Mutations in a nanobody designed against a Campylobacter tetratricopeptide repeat protein

Target sequence: MVKFTLVGYLLGCANLGSLYEQGLGVKKDAQKAGEIWRKACEAKDGMSCFNLGTLYYNAMLGEKDVANAKNYLQKACAYGWNDGCEAAEAIEKAVKR

Starting nanobody, numbered sequentially: QVQLVESGGGLVQAGGSLRLSCAASGRTSLIYYMGWFRQAPGKEREFVAVVKWSNGNTDYAHSVKGRFTISRDNAKNTVYLQMNSLKPEDTAVYYCAVQEIFSVYGRFGYWGQGTQVTVSS

Co-folded model of the target and the binder:
Amino acid sequence: MVKFTLVGYLLGCANLGSLYEQGLGVKKDAQKAGEIWRKACEAKDGMSCFNLGTLYYNAMLGEKDVANAKNYLQKACAYGWNDGCEAAEAIEKAVKR
Amino acid sequence: QVQLVESGGGLVQAGGSLRLSCAASGRTSLIYYMGWFRQAPGKEREFVAVVKWSNGNTDYAHSVKGRFTISRDNAKNTVYLQMNSLKPEDTAVYYCAVQEIFSVYGRFGYWGQGTQVTVSS
Repeated sequence: MVKFTLVGYLLGCANLGSLYEQGLGVKKDAQKAGEIWRKACEAKDGMSCFNLGTLYYNAMLGEKDVANAKNYLQKACAYGWNDGCEAAEAIEKAVKR
Repeated sequence: QVQLVESGGGLVQAGGSLRLSCAASGRTSLIYYMGWFRQAPGKEREFVAVVKWSNGNTDYAHSVKGRFTISRDNAKNTVYLQMNSLKPEDTAVYYCAVQEIFSVYGRFGYWGQGTQVTVSS
């Protein structure tokens, strides 16, 4: 049975990381969310790659890491998650300007 | 910060229609998704509809698909929800919400105060 977030949309099986990121039913734990999404991203889940990239961008796993953020957003794009393409492009435009 | 103001709620009879509006102000340059959620008394807040700001692509909760239409006006930073064929079970407070481009997917970080929709039989 696939669990979904309380905000009323379907995120699929990768949503365990979202429970930890938000602290829904468990103690909030960005590191645990990152571990879950990294494993799913290694299995080519584009949404999980995207979410992991946002954690690096927002300094949720230590200091802000734009290089890792871009890398994982590009993986999200490559795995068919178009939001990753757009977010990675936004980072590249900000860096080159 | 993004501020969101909903309008258009009210009392309507079953089978009727309403159009909700939500205007965003403040730091609007990072808006990526904008959408509607609702919460009926004693229930959890649930997803209703969303539009992707860059291209206008939409998605809907199954319970409202075919009856509700979300649309956007990027120039006014405004989203609309056209609600047709309303049923008593659509009665809820409707909230506008925004997700910014670098947020975890589906994480809406900014919310309006809500507008009441009441559908009588």

All structures are computed, and whether a mutation strengthens, weakens or preserves binding is a prediction rather than a measurement.

1. The first candidate makes I101->T in the nanobody's CDR3, where isoleucine packs against target A87. This variant is predicted to lose affinity relative to the starting design, which remains the baseline. No reliable pose emerges; the smaller, polar threonine may cover the alanine less well.

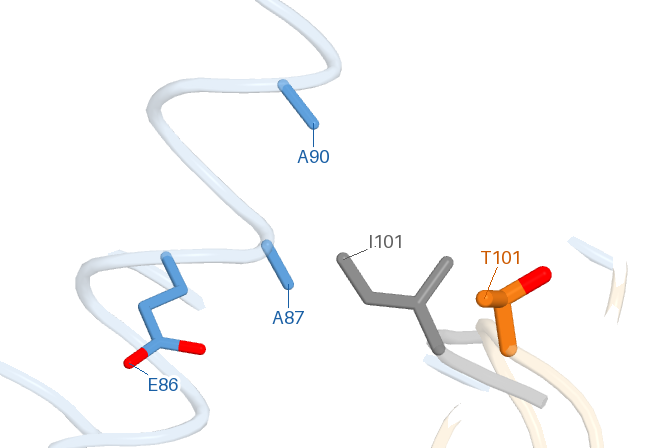
I101->T near target E86, A87 and A90, with the old side chain gray, the new one orange and target residues blue. Each close-up shows one of several predicted models, with close polar atoms joined by dashes; the text follows the consensus of the predictions, so the two can differ.

2. V104->S and Y105->R alter CDR3 together. The valine lies against target E21, W37 and N51; the tyrosine contacts target M47, F50 and W81, while its backbone hydrogen-bonds to target Y9 and N51. Per the model, the pair probably impairs recognition. The placement is uncertain, perhaps because both mutations bring polar groups to largely nonpolar contacts.

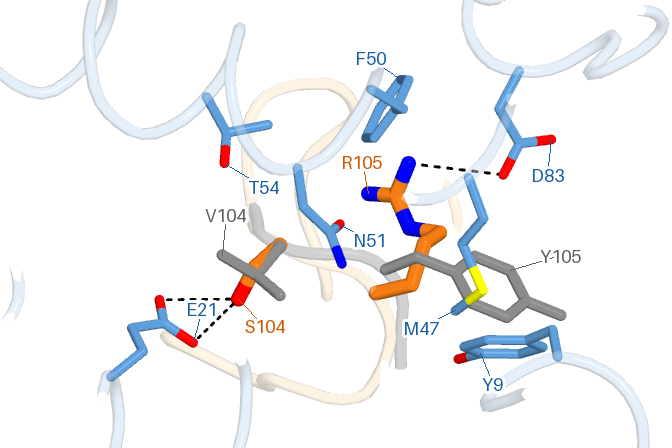
V104->S and Y105->R with target E21, M47, F50 and N51.

3. S54->R replaces a CDR2 serine that hydrogen-bonds to target E86. Predicted binding improves, and this candidate becomes the baseline. Arginine rests against E86 and forms a salt bridge with it, so the gain probably comes from a long, positive side chain meeting an acidic surface.

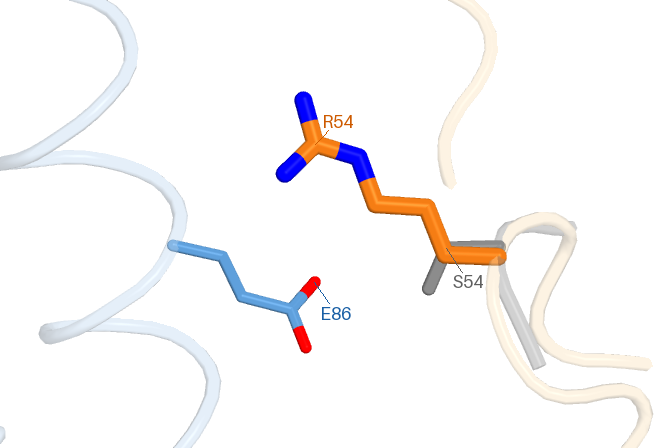
S54->R beside target E86.

4. This candidate combines K52->G and R54->K in CDR2 with V104->I. The original lysine forms salt bridges with target D83 and E86, the arginine pairs with E86, and the valine touches target E21 and W37. The computed verdict is a greatly impaired binder, with no dependable pose. Removing the position 52 charge is a plausible cause, although its effect is not isolated.

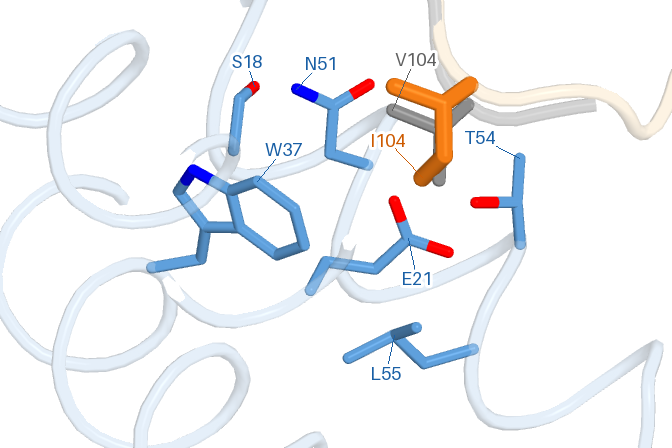
V104->I with target E21, W37, N51 and T54.

5. S103->D changes a CDR3 serine that only grazes target F50 and T54. The variant is expected to bind far less tightly than the baseline. Its contacts cannot be established, but a carboxylate may be costly to bury beside the target's phenylalanine.

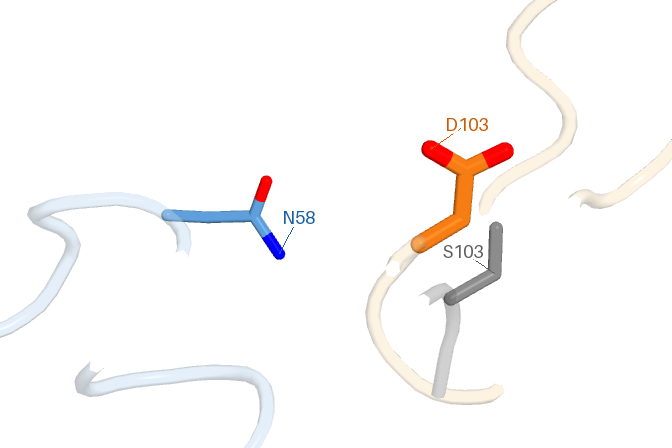
S103->D near target N58.

6. R54->Y replaces the arginine paired with target E86, and V104->E replaces the valine against target E21 and W37. Together they leave the nanobody a much weaker predicted binder. No trustworthy complex results. Losing a salt bridge and placing a negative charge near E21 could both contribute.

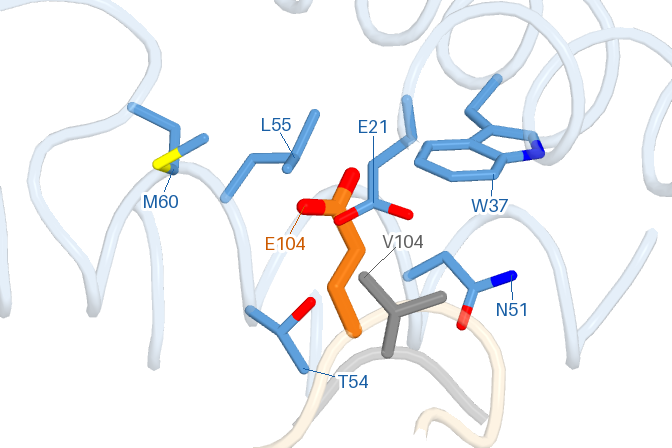
V104->E, laid onto the baseline pose, with target E21, W37 and N51.

7. Y33->F removes the CDR1 hydroxyl that hydrogen-bonds to target D83. The variant is predicted to lose much of its affinity, and the model cannot place it reliably. Since the ring is retained, the result suggests that D83 needs a polar partner here.

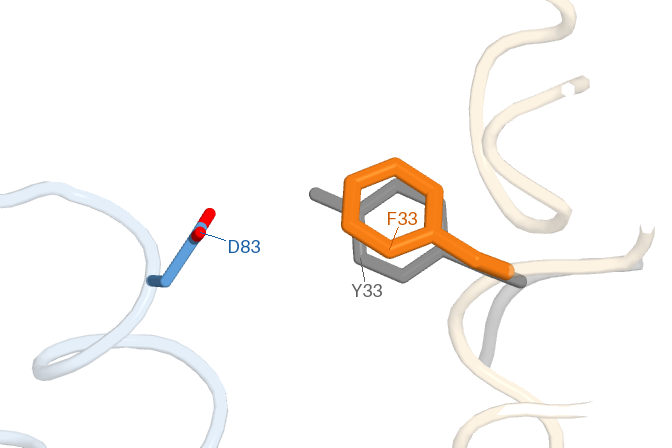
Y33->F beside target D83.

8. F102->L, S103->D and Y105->D all fall in CDR3. The phenylalanine packs against target Y57, A87 and I91, the serine brushes target F50 and T54, and the tyrosine covers target M47, F50 and W81. Per the model, the combination probably impairs recognition severely. The pose is unresolved, as with S103->D alone, so little can be inferred about the other mutations.

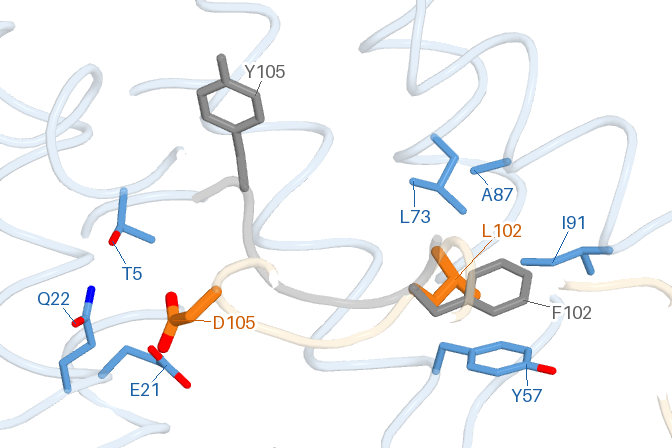
F102->L and Y105->D with target E21, Y57, A87 and I91.

9. I101->S, S103->A and V104->E replace residues that respectively meet target A87, skim target F50 and T54, and contact target E21 and W37. Predicted binding deteriorates sharply versus the baseline, without a credible pose. Reduced nonpolar contact at position 101 and repulsion from E21 are possible reasons, but the mutations cannot be separated.

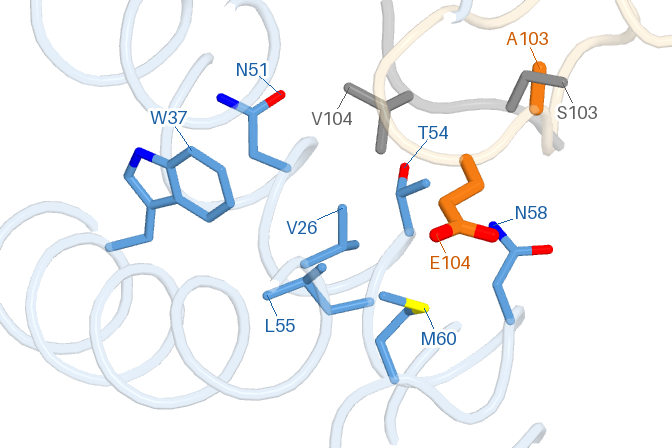
S103->A and V104->E with target W37, N51, T54 and N58.

10. V104->L enlarges the side chain facing target E21 and W37 while keeping it nonpolar. The modelled verdict is a greatly impaired binder. No convincing pose is available to explain this, though leucine may be hard to accommodate with this baseline's loop arrangement.

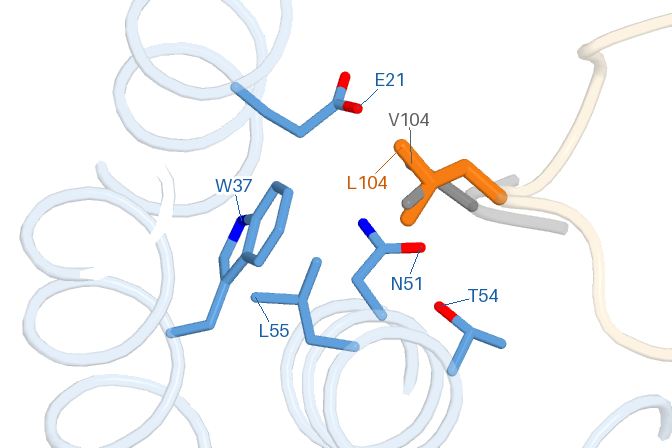
V104->L with target E21, W37, N51 and T54.

11. R54->S restores the starting residue in place of the arginine paired with target E86, and V104->S replaces the valine against target E21 and W37. The variant is expected to bind less tightly than the baseline. In a shifted pose, nanobody S54 hydrogen-bonds to E86, S104 hydrogen-bonds to E21 and touches target N51, and nanobody R107 gains packing against E21. These contacts apparently do not repay the lost salt bridge and W37 packing.

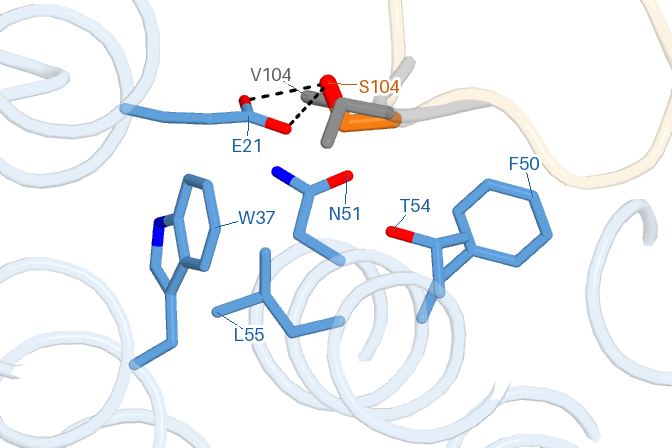
V104->S with target E21, W37 and N51.

12. This candidate carries Y32->W, R54->I and V104->W. The CDR1 tyrosine packs against and hydrogen-bonds to target D83 and E86, the arginine pairs with E86, and the valine meets target E21 and W37. The mutations leave the nanobody a far weaker predicted binder with no settled pose. Added bulk and the loss of polar partners for the acidic residues may both matter.

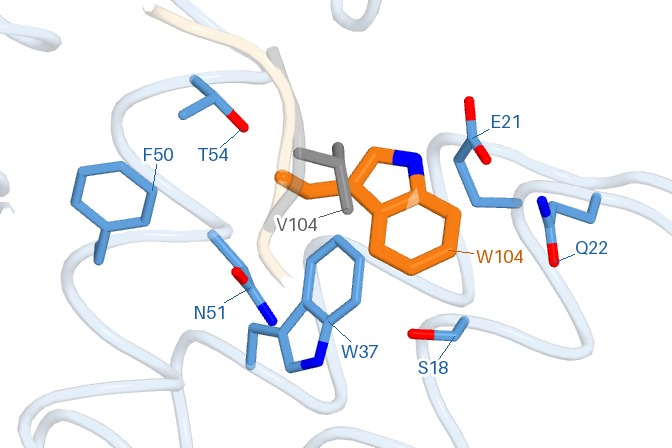
V104->W with target E21, Q22, W37 and N51.

13. I101->L, F102->H and Y105->H change the CDR3 residues touching, in order, target A87; target Y57, A87 and I91; and target M47, F50 and W81. The variant is predicted to lose affinity by a wide margin. Its placement is unreliable; the more polar histidines may suit these hydrophobic surfaces poorly.

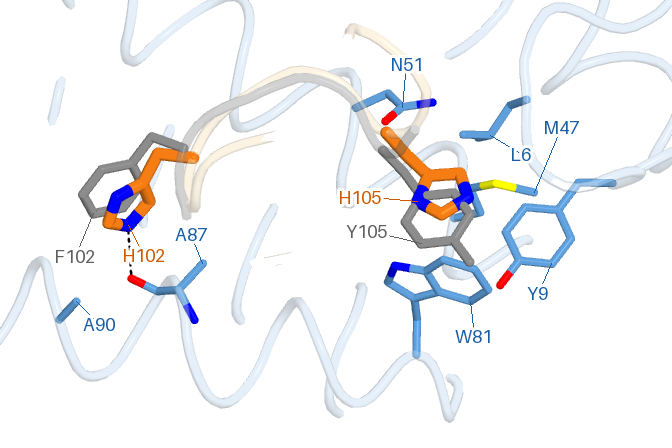
F102->H and Y105->H with target M47, W81, A87 and A90.

14. Y33->R, V104->L and Y105->A come together. Y33 hydrogen-bonds to target D83, V104 touches target E21 and W37, and Y105 covers target M47, F50 and W81. Per the model, the combination probably enhances recognition, and all three mutations enter the baseline. The pose shifts, and nanobody R33 forms a salt bridge with D83 while nanobody K52 loses its own. L104 contacts E21 and W37 and also reaches target N51 and T54. A105 gives up F50 but retains M47, W81 and the backbone hydrogen bond to N51. Because V104->L alone fares badly, its effect evidently depends on context: the smaller neighbor may make room, or R33 may favor the shifted pose.

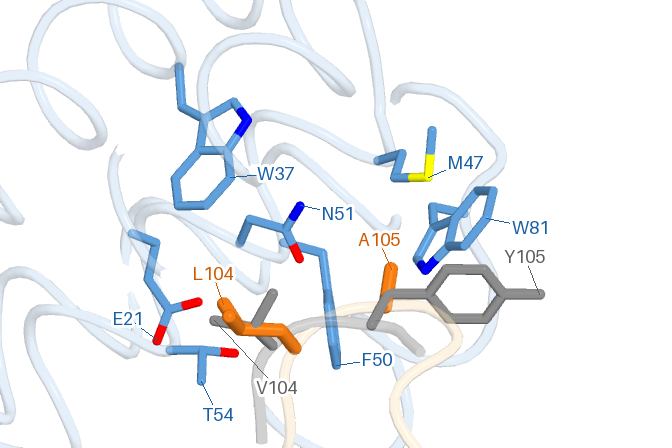
V104->L and Y105->A with target E21, W37, M47, N51 and W81.

15. Y32->S shrinks the CDR1 residue that packs against and hydrogen-bonds to target D83 and E86, while S103->A removes a hydroxyl from a marginal contact with target F50 and T54. Predicted binding improves greatly, and both mutations are carried forward. S32 hydrogen-bonds to E86, and A103 remains a slight contact. Elsewhere in the nanobody, K52 regains its bridge to D83, R54 pairs with target E89, F102 gains target A90, and A105 loses target W81. Removing the ring may let the basic side chains settle against the acidic patch, but neither mutation is tested alone.

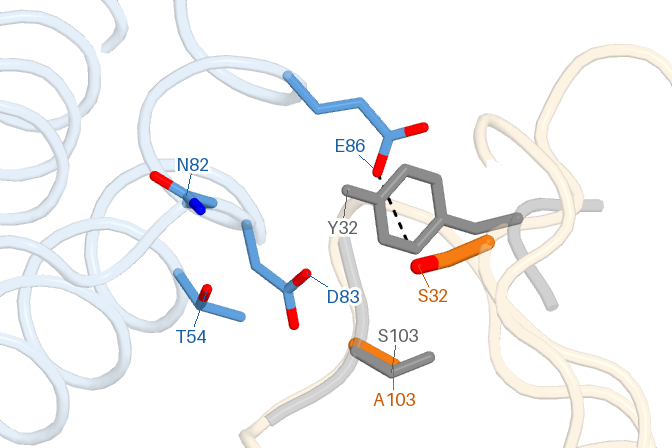
Y32->S and S103->A with target T54, D83 and E86.

16. F102->D replaces the ring packed against target Y57, L73, A87, A90 and I91. The computed verdict is a greatly impaired binder, and the baseline stands. Aspartate keeps only the backbone hydrogen bond to target N58, and nanobody S32 loses its bond to target E86. A short, charged side chain probably cannot fill this hydrophobic pocket.

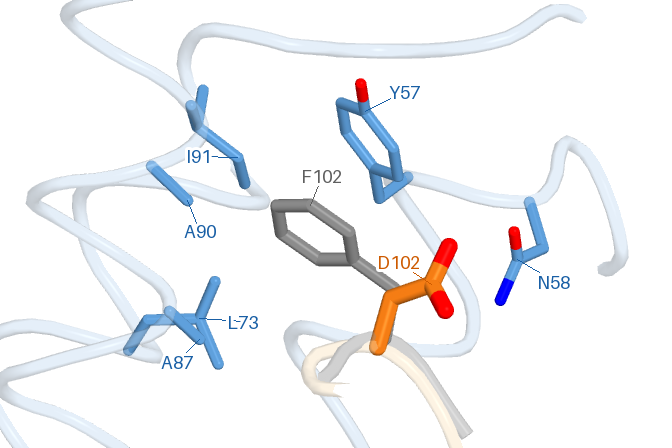
F102->D with target Y57, N58, L73, A87, A90 and I91.

The best design overall is candidate 15, which carries Y32->S, Y33->R, S54->R, S103->A, V104->L and Y105->A. It has a confidently modelled interface and is predicted to bind far better than the starting nanobody.

Final sequence: QVQLVESGGGLVQAGGSLRLSCAASGRTSLISRMGWFRQAPGKEREFVAVVKWRNGNTDYAHSVKGRFTISRDNAKNTVYLQMNSLKPEDTAVYYCAVQEIFALAGRFGYWGQGTQVTVSS

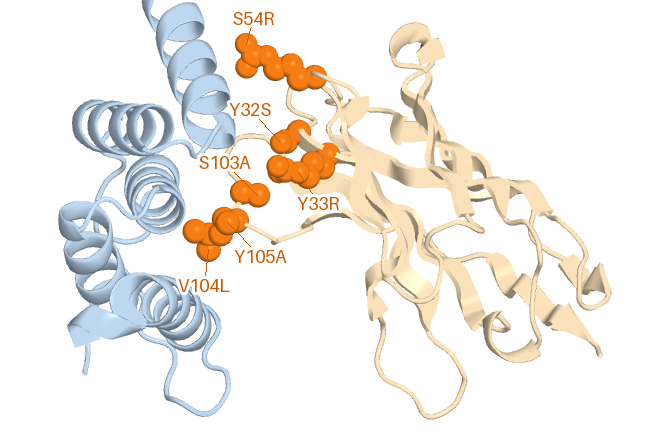
The final complex, with the target pale blue, the nanobody pale orange and side chains that differ from the start as orange spheres.

The predictions favor positive and hydrogen-bonding side chains opposite the target's acidic D83, E86 and E89, supplied by nanobody R33, K52 and R54, with a small serine at position 32. Nanobody R107 provides another salt bridge, to target E21. In CDR3, they favor isoleucine at 101 against target A87 and phenylalanine at 102 in the pocket around target Y57, L73 and I91. Position 103 suits a small, uncharged residue. Leucine at 104, against target W37, is favored only in combination with R33 and A105, and the loop's backbone hydrogen-bonds to target N51 and N58. The predictions argue against acidic residues at nanobody positions 102 to 104, a polar replacement at 101, and leaving target D83 without a polar partner at position 33.